The target is a STAS domain-containing protein from Streptosporangiales.

Target sequence: MLVAERKDVPDFQRTWAVIALGGSLDEATVDQVEREIQQLGGAGARLIVDVSELHFLDDFGVDMLVLLAHHMHRQGGLMALTDRRGHMRQILGEAGLEGLLPLFGTVAEAMRGLEG

Starting antibody Fv, numbered sequentially along each chain: VH: QVQLVQSGAEVKKPGASVKVSCKASGYNFEFYFIHWVRQAPGQGLEWMGRILPFVAVIKYAPRLQDRVTMTRDTSTSTVYMELSSLRSEDTAVYYCARGRRPTSASLAYWGQGTTVTVSS VL: DVVMTQSPLSLPVTLGQPASISCKSSQSLVGVNGVRRLNWFQQRPGQSPRRLIYEASKRSSGVPDRFSGSGSGTDFTLKISRVEAEDVGVYYCMQNVQLPLTFGQGTRLEIK

The two are predicted to dock like this:
Amino acid sequence: MLVAERKDVPDFQRTWAVIALGGSLDEATVDQVEREIQQLGGAGARLIVDVSELHFLDDFGVDMLVLLAHHMHRQGGLMALTDRRGHMRQILGEAGLEGLLPLFGTVAEAMRGLEG
Amino acid sequence: QVQLVQSGAEVKKPGASVKVSCKASGYNFEFYFIHWVRQAPGQGLEWMGRILPFVAVIKYAPRLQDRVTMTRDTSTSTVYMELSSLRSEDTAVYYCARGRRPTSASLAYWGQGTTVTVSS
Amino acid sequence: DVVMTQSPLSLPVTLGQPASISCKSSQSLVGVNGVRRLNWFQQRPGQSPRRLIYEASKRSSGVPDRFSGSGSGTDFTLKISRVEAEDVGVYYCMQNVQLPLTFGQGTRLEIK
């Protein structure tokens, strides 16, 4: 299951799209996940991608997340990742991407971090 | 076709600066890290740093971080590497390079190289 | 920094014979996803480096199958099953498990 859930989370005057990913984000799945996420973009462009339930993330998956961040940046939007397990921090650290893909432990933390 | 075309050879005196350009074509310039690698005559390869053009995310090699500056011009799809306070040991061929995938540091594409000679 | 050590540094080979180049790293090149982050480059005289092998054993597009890579952990090998005249040049291993990227000293392959 690639995109496990989408929620729209109100935060005062704004709505955040929270998209949970499950299963594997890898060479075999990235095109499908990208298509699903593109259908969920919108006005206000506040996106949180929850990777807590990913069981596997390879270099193709990391590239897809960077592509999405680039897309959000071009339309003036905000994007962050959330990971309750903290396992993505090492992968992002190895790739040197922690400044590009802000990573938080919870959705609430991400919303506070991005609103600042 | 992915292409990385570098500026021409430079001759500099010690203490000067040099700025080497790398013009990219055939792909989405803003989305891929460009790395810089140099090679002194008869010597091996030394990584200098990298830049991701769309938000200027940059990492420099610790040995060079006080003297190297990387910039980009998205309107011309060009990255620049500037090395200051030149010494004779900075004489080298300077290469730009890109991975096959956006964040990959497995350098699949290389520019033709720019010879920089530092002599008094 | 990850130190990459190649041997031999000079490798004279008779045409048609096999060649083998060793590369050892000061720490494991296996990333958190299990991917071996070791690359081999060929630099022919007067040319830019050309990537031959990535992820320790995968050949880049257009690289002849007489080139093969193997190894795990900290010990890696590039093999050329039958050396041809066009294989003359310097071969470098490189790790991309962490920054800064680091290269071996190079192995100069020559026809004797």

All structures and binding effects described here come from computed models of the complex, not from measurements.

## Light-chain V97N

What happens when light-chain V97, in CDR-L3, becomes asparagine?

V97N is predicted to diminish binding sharply relative to the starting design, which remains the reference. The valine only grazes target E94, yet the mutant cannot be placed on the target with confidence. So small a contact does not explain so large a loss.

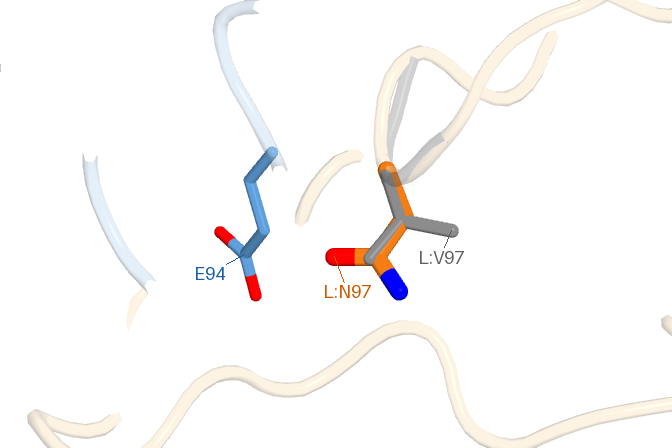
Light-chain V97N is laid onto the reference pose near target E94, with the old side chain gray, the new one orange and the target blue. Throughout, dashed lines are the polar contacts of just the one model drawn; only those that persist from model to model count as bonds in the text.

## Heavy-chain T103H

How does histidine fare in place of heavy-chain T103, in CDR-H3?

T103H is computed to be strongly unfavorable and is dropped. The threonine hydrogen-bonds to target D63 through both backbone and side chain, and rests against target V66 and L97. The mutant has no reliable pose, possibly because a histidine ring is too bulky to preserve this close fit.

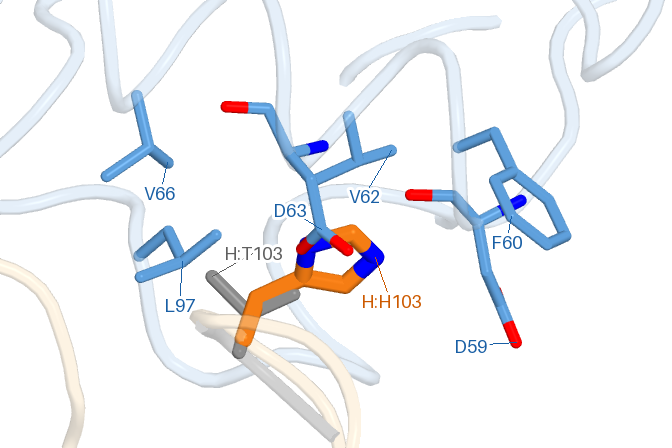
Heavy-chain T103H is laid onto the reference pose among target D59, F60, V62, D63, V66 and L97.

## Heavy-chain V55Y

What does tyrosine do in place of heavy-chain V55, in CDR-H2?

V55Y is predicted to diminish binding, so the reference stands. The valine lies against target H73, while the mutant's placement is too uncertain to assign contacts. A large aromatic side chain may not fit here.

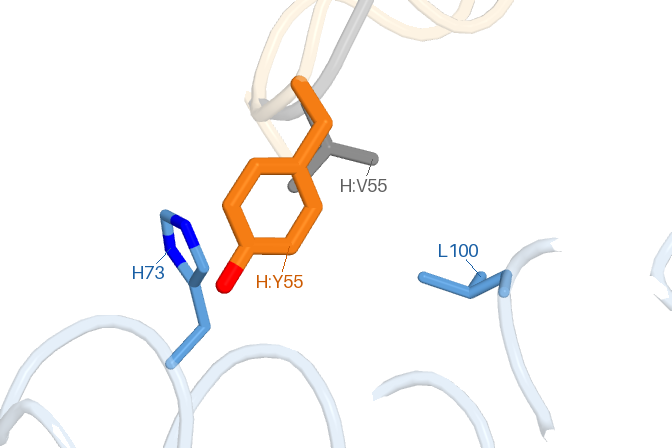
Heavy-chain V55Y is laid onto the reference pose beside target H73 and L100.

## Heavy-chain E30Y

What follows from exchanging heavy-chain E30, in CDR-H1, for tyrosine?

E30Y is computed to be highly unfavorable and is not kept. The glutamate hydrogen-bonds to target H70, and no dependable binding mode emerges with tyrosine. An acidic side chain probably suits this spot, near target H70 and R74, better than a bulky neutral ring.

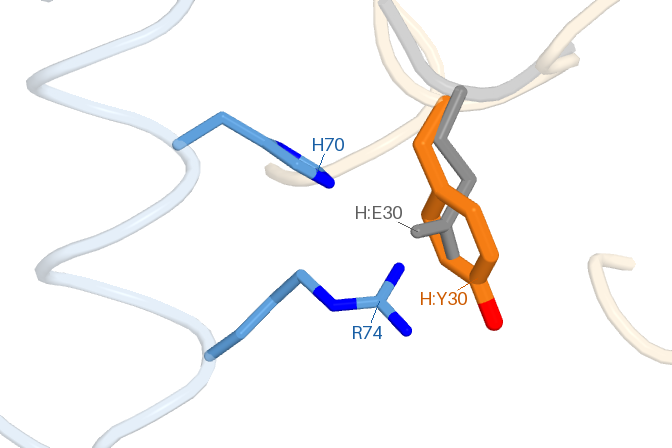
Heavy-chain E30Y is shown with target H70 and R74.

## Light-chain R37N

How does the design respond when light-chain R37, in CDR-L1, becomes asparagine?

R37N is predicted to diminish binding greatly, and arginine stays. It forms a salt bridge with target D59, which a short, neutral asparagine cannot replace. That is a plausible cause, although the mutant's pose is too uncertain to confirm it.

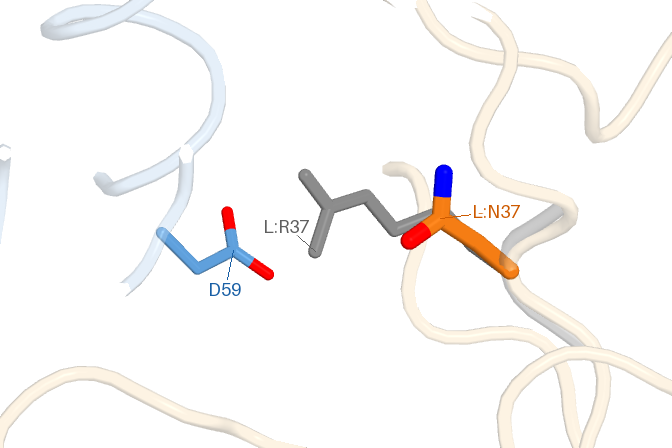
Light-chain R37N is laid onto the reference pose near target D59.

## Heavy-chain V55P

What is the effect of proline in place of heavy-chain V55?

V55P is predicted to boost binding strongly, and this mutant becomes the reference. Where valine meets only target H73, proline lies against both H73 and L100. Its compact ring may shape CDR-H2 to fit this surface.

Other contacts shift too. Heavy-chain F54 trades target L100 for R74, heavy-chain V57 picks up target L100, and heavy-chain E30 loses its hydrogen bond to target H70.

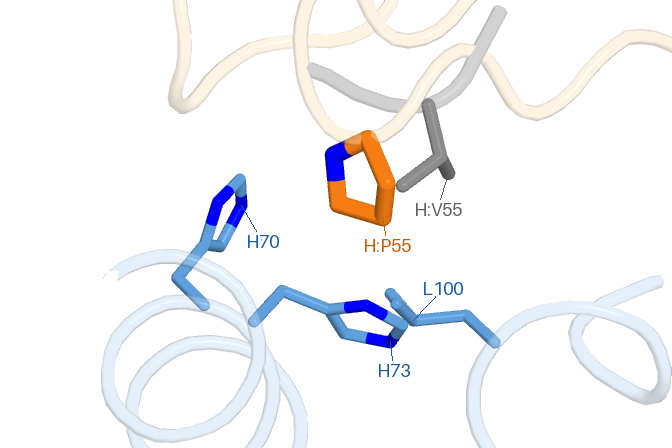
Heavy-chain V55P is shown with target H70, H73 and L100.

## Heavy-chain F31T

What happens when heavy-chain F31, in CDR-H1, is replaced by threonine?

F31T is computed to be favorable and joins V55P in the reference. Threonine touches target L67 and H70, just as phenylalanine does. Meanwhile, heavy-chain E30 settles against target H70 and regains its hydrogen bond, and heavy-chain L52 reaches target L100. The smaller side chain may help by letting its neighbors approach the target.

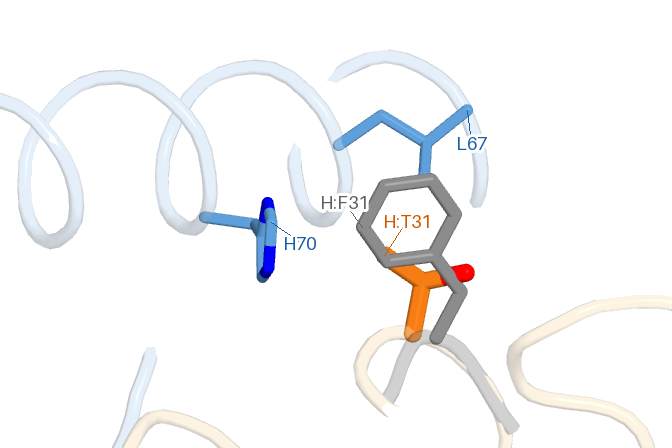
Heavy-chain F31T is shown with target L67 and H70.

## Heavy-chain P102N

How does asparagine compare with heavy-chain P102, in CDR-H3?

P102N is predicted to diminish binding severely and is set aside. Proline sits against target D63, whereas asparagine only brushes D63 and V66. The hydrogen bond from heavy-chain E30 to target H70 also disappears. Besides making its own contact, proline probably stiffens the loop between heavy-chain R101 and T103, which both engage target D63.

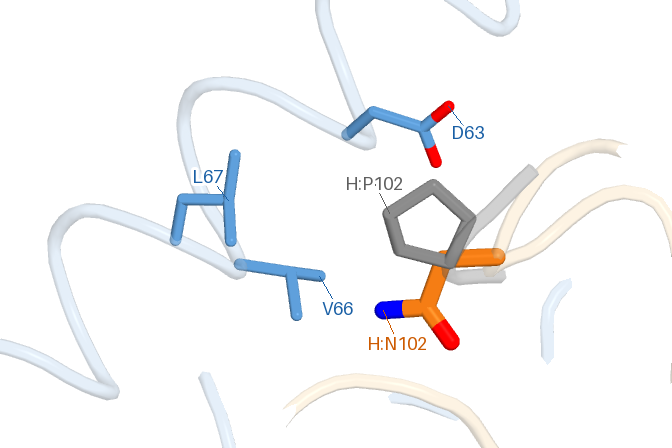
Heavy-chain P102N is shown with target D63, V66 and L67.

## Heavy-chain R101H

What does histidine do in place of heavy-chain R101, in CDR-H3?

R101H is computed to be very unfavorable, leaving the reference unchanged. Arginine lies along target D59 and F60 and forms salt bridges with D59 and D63. Histidine touches both aspartates and hydrogen-bonds to D63, but lacks the salt bridges and the F60 contact. Heavy-chain T103 gains packing against target D63, while heavy-chain L52 loses target L100. A shorter, mostly neutral side chain seems a poor match for this acidic patch.

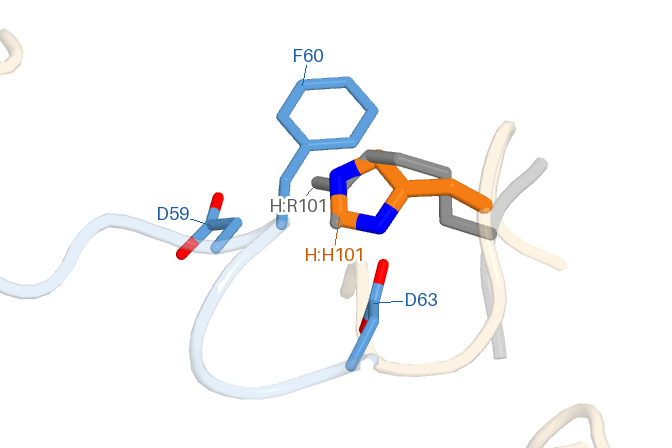
Heavy-chain R101H is shown with target D59, F60 and D63.

## Heavy-chain V57F

What comes of changing heavy-chain V57, in CDR-H2, to phenylalanine?

V57F is predicted to boost binding and is carried forward with F31T/V55P. Valine reaches only target L100, but the ring spreads over G96, L97, G99 and L100 of the same target loop. Glycines leave the backbone accessible and leucines offer nonpolar surface, which likely suits a flat aromatic group. The gain comes despite heavy-chain E30 losing its packing against target H70.

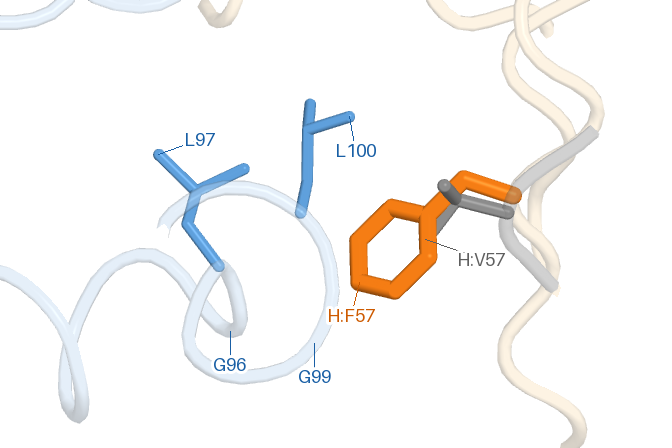
Heavy-chain V57F is shown with target G96, L97, G99 and L100.

## Light-chain R37S

How does serine fare in place of light-chain R37?

R37S is computed to be unfavorable and is not adopted. The salt bridge to target D59 goes, and serine finds no lasting partner on the target. Light-chain V32 lets go of target E94, and heavy-chain E30 loses its hydrogen bond to target H70. A new backbone hydrogen bond from heavy-chain F54 to target H70 and a contact between heavy-chain T103 and target V62 do not compensate.

Together with R37N, this suggests that a long, positive side chain matters here. It may also offset the negative charge of light-chain E55, which sits close to target D59.

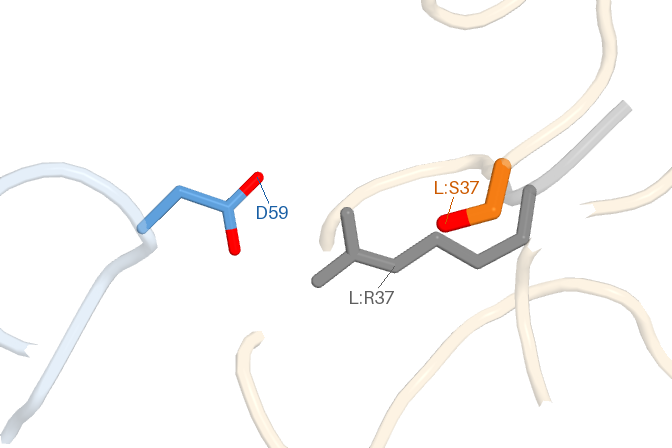
Light-chain R37S is shown with target D59.

## Heavy-chain P55V

What happens if heavy-chain P55 returns to valine, with F31T/V57F in place?

P55V is predicted to diminish binding greatly, so proline is retained. Valine keeps the contact with target H73 but misses L100. Target R74 loses both its salt bridge with heavy-chain E30 and its contact with heavy-chain F54, and heavy-chain R101 comes away from target F60. Proline is thus preferred in both backgrounds, consistent with a role in positioning more than its own side chain.

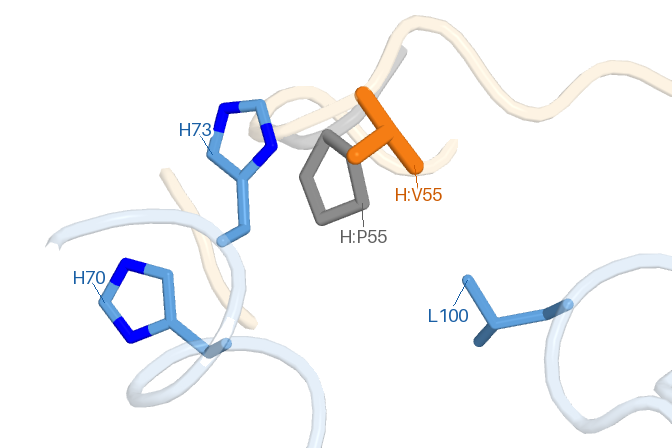
Heavy-chain P55V is shown with target H70, H73 and L100.

## Light-chain V32I

What is the effect of isoleucine in place of light-chain V32, in CDR-L1?

V32I is computed to be roughly neutral, and the reference keeps valine. Valine touches target Q90, I91 and E94 and makes a backbone hydrogen bond to E94. Isoleucine instead touches target D58 and I91. Elsewhere, heavy-chain K59 gains a salt bridge with target E98, and light-chain Q98 meets target E94. The gains and losses appear to cancel.

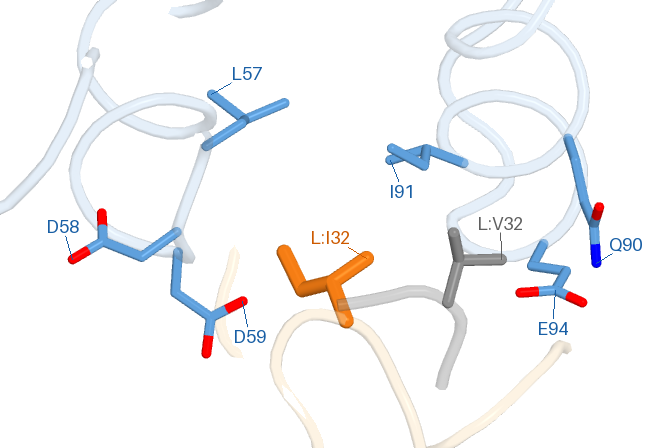
Light-chain V32I is shown with target L57, D58, D59, Q90, I91 and E94.

## Heavy-chain R101K

How does lysine compare with heavy-chain R101?

R101K is predicted to diminish binding sharply and is discarded. Lysine gives up arginine's contacts with target D59, F60 and D63 and forms a salt bridge with target E27 instead, suggesting a shifted pose. Heavy-chain E30 loses its hydrogen bond to target H70, and light-chain V32 loses its hold on target E94. Positive charge alone seems insufficient: both lysine and histidine lack arginine's reach and its broad guanidinium group, which may be needed to span the two aspartates.

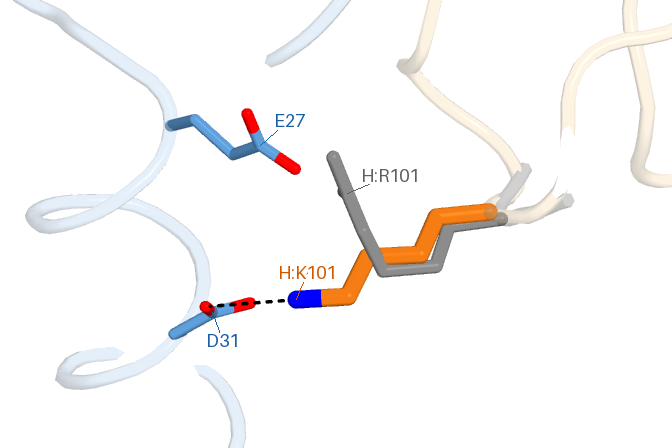
Heavy-chain R101K is shown near target E27 and D31, with the reference binder laid onto the mutant's pose.

## The final design

The best design carries the heavy-chain substitutions F31T/V55P/V57F and an unchanged light chain. Together they are predicted to boost binding greatly over the start, and the interface is modelled with confidence.

Final sequence: VH: QVQLVQSGAEVKKPGASVKVSCKASGYNFETYFIHWVRQAPGQGLEWMGRILPFPAFIKYAPRLQDRVTMTRDTSTSTVYMELSSLRSEDTAVYYCARGRRPTSASLAYWGQGTTVTVSS VL: DVVMTQSPLSLPVTLGQPASISCKSSQSLVGVNGVRRLNWFQQRPGQSPRRLIYEASKRSSGVPDRFSGSGSGTDFTLKISRVEAEDVGVYYCMQNVQLPLTFGQGTRLEIK

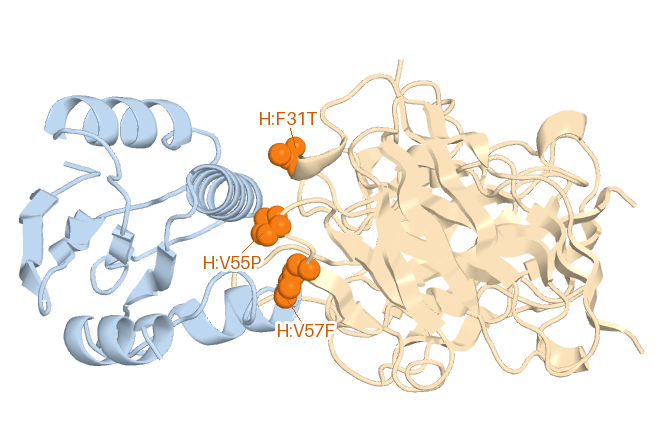
The whole final complex is shown with the target pale blue, the binder pale orange and the side chains of heavy-chain F31T/V55P/V57F as orange spheres.

## What the predictions favor

At the acidic patch formed by target D59 and D63, the predictions favor arginine at both heavy-chain 101 and light-chain 37, supported by rigid heavy-chain P102 and small, hydrogen-bonding T103.

Along the target helix bearing L67, H70, H73 and R74, they favor an acidic glutamate at heavy-chain 30, a small threonine at heavy-chain 31 and a compact proline at heavy-chain 55. Over the target loop from G96 to L100, they prefer an aromatic ring at heavy-chain 57. Light-chain 32 accepts either valine or isoleucine.

The predictions argue against bulky rings at heavy-chain 30, 31, 55 and 103, histidine or lysine at heavy-chain 101, and short neutral side chains at light-chain 37. They also disfavor asparagine at heavy-chain 102 and at light-chain 97, where valine is preferred even though it hardly meets the target.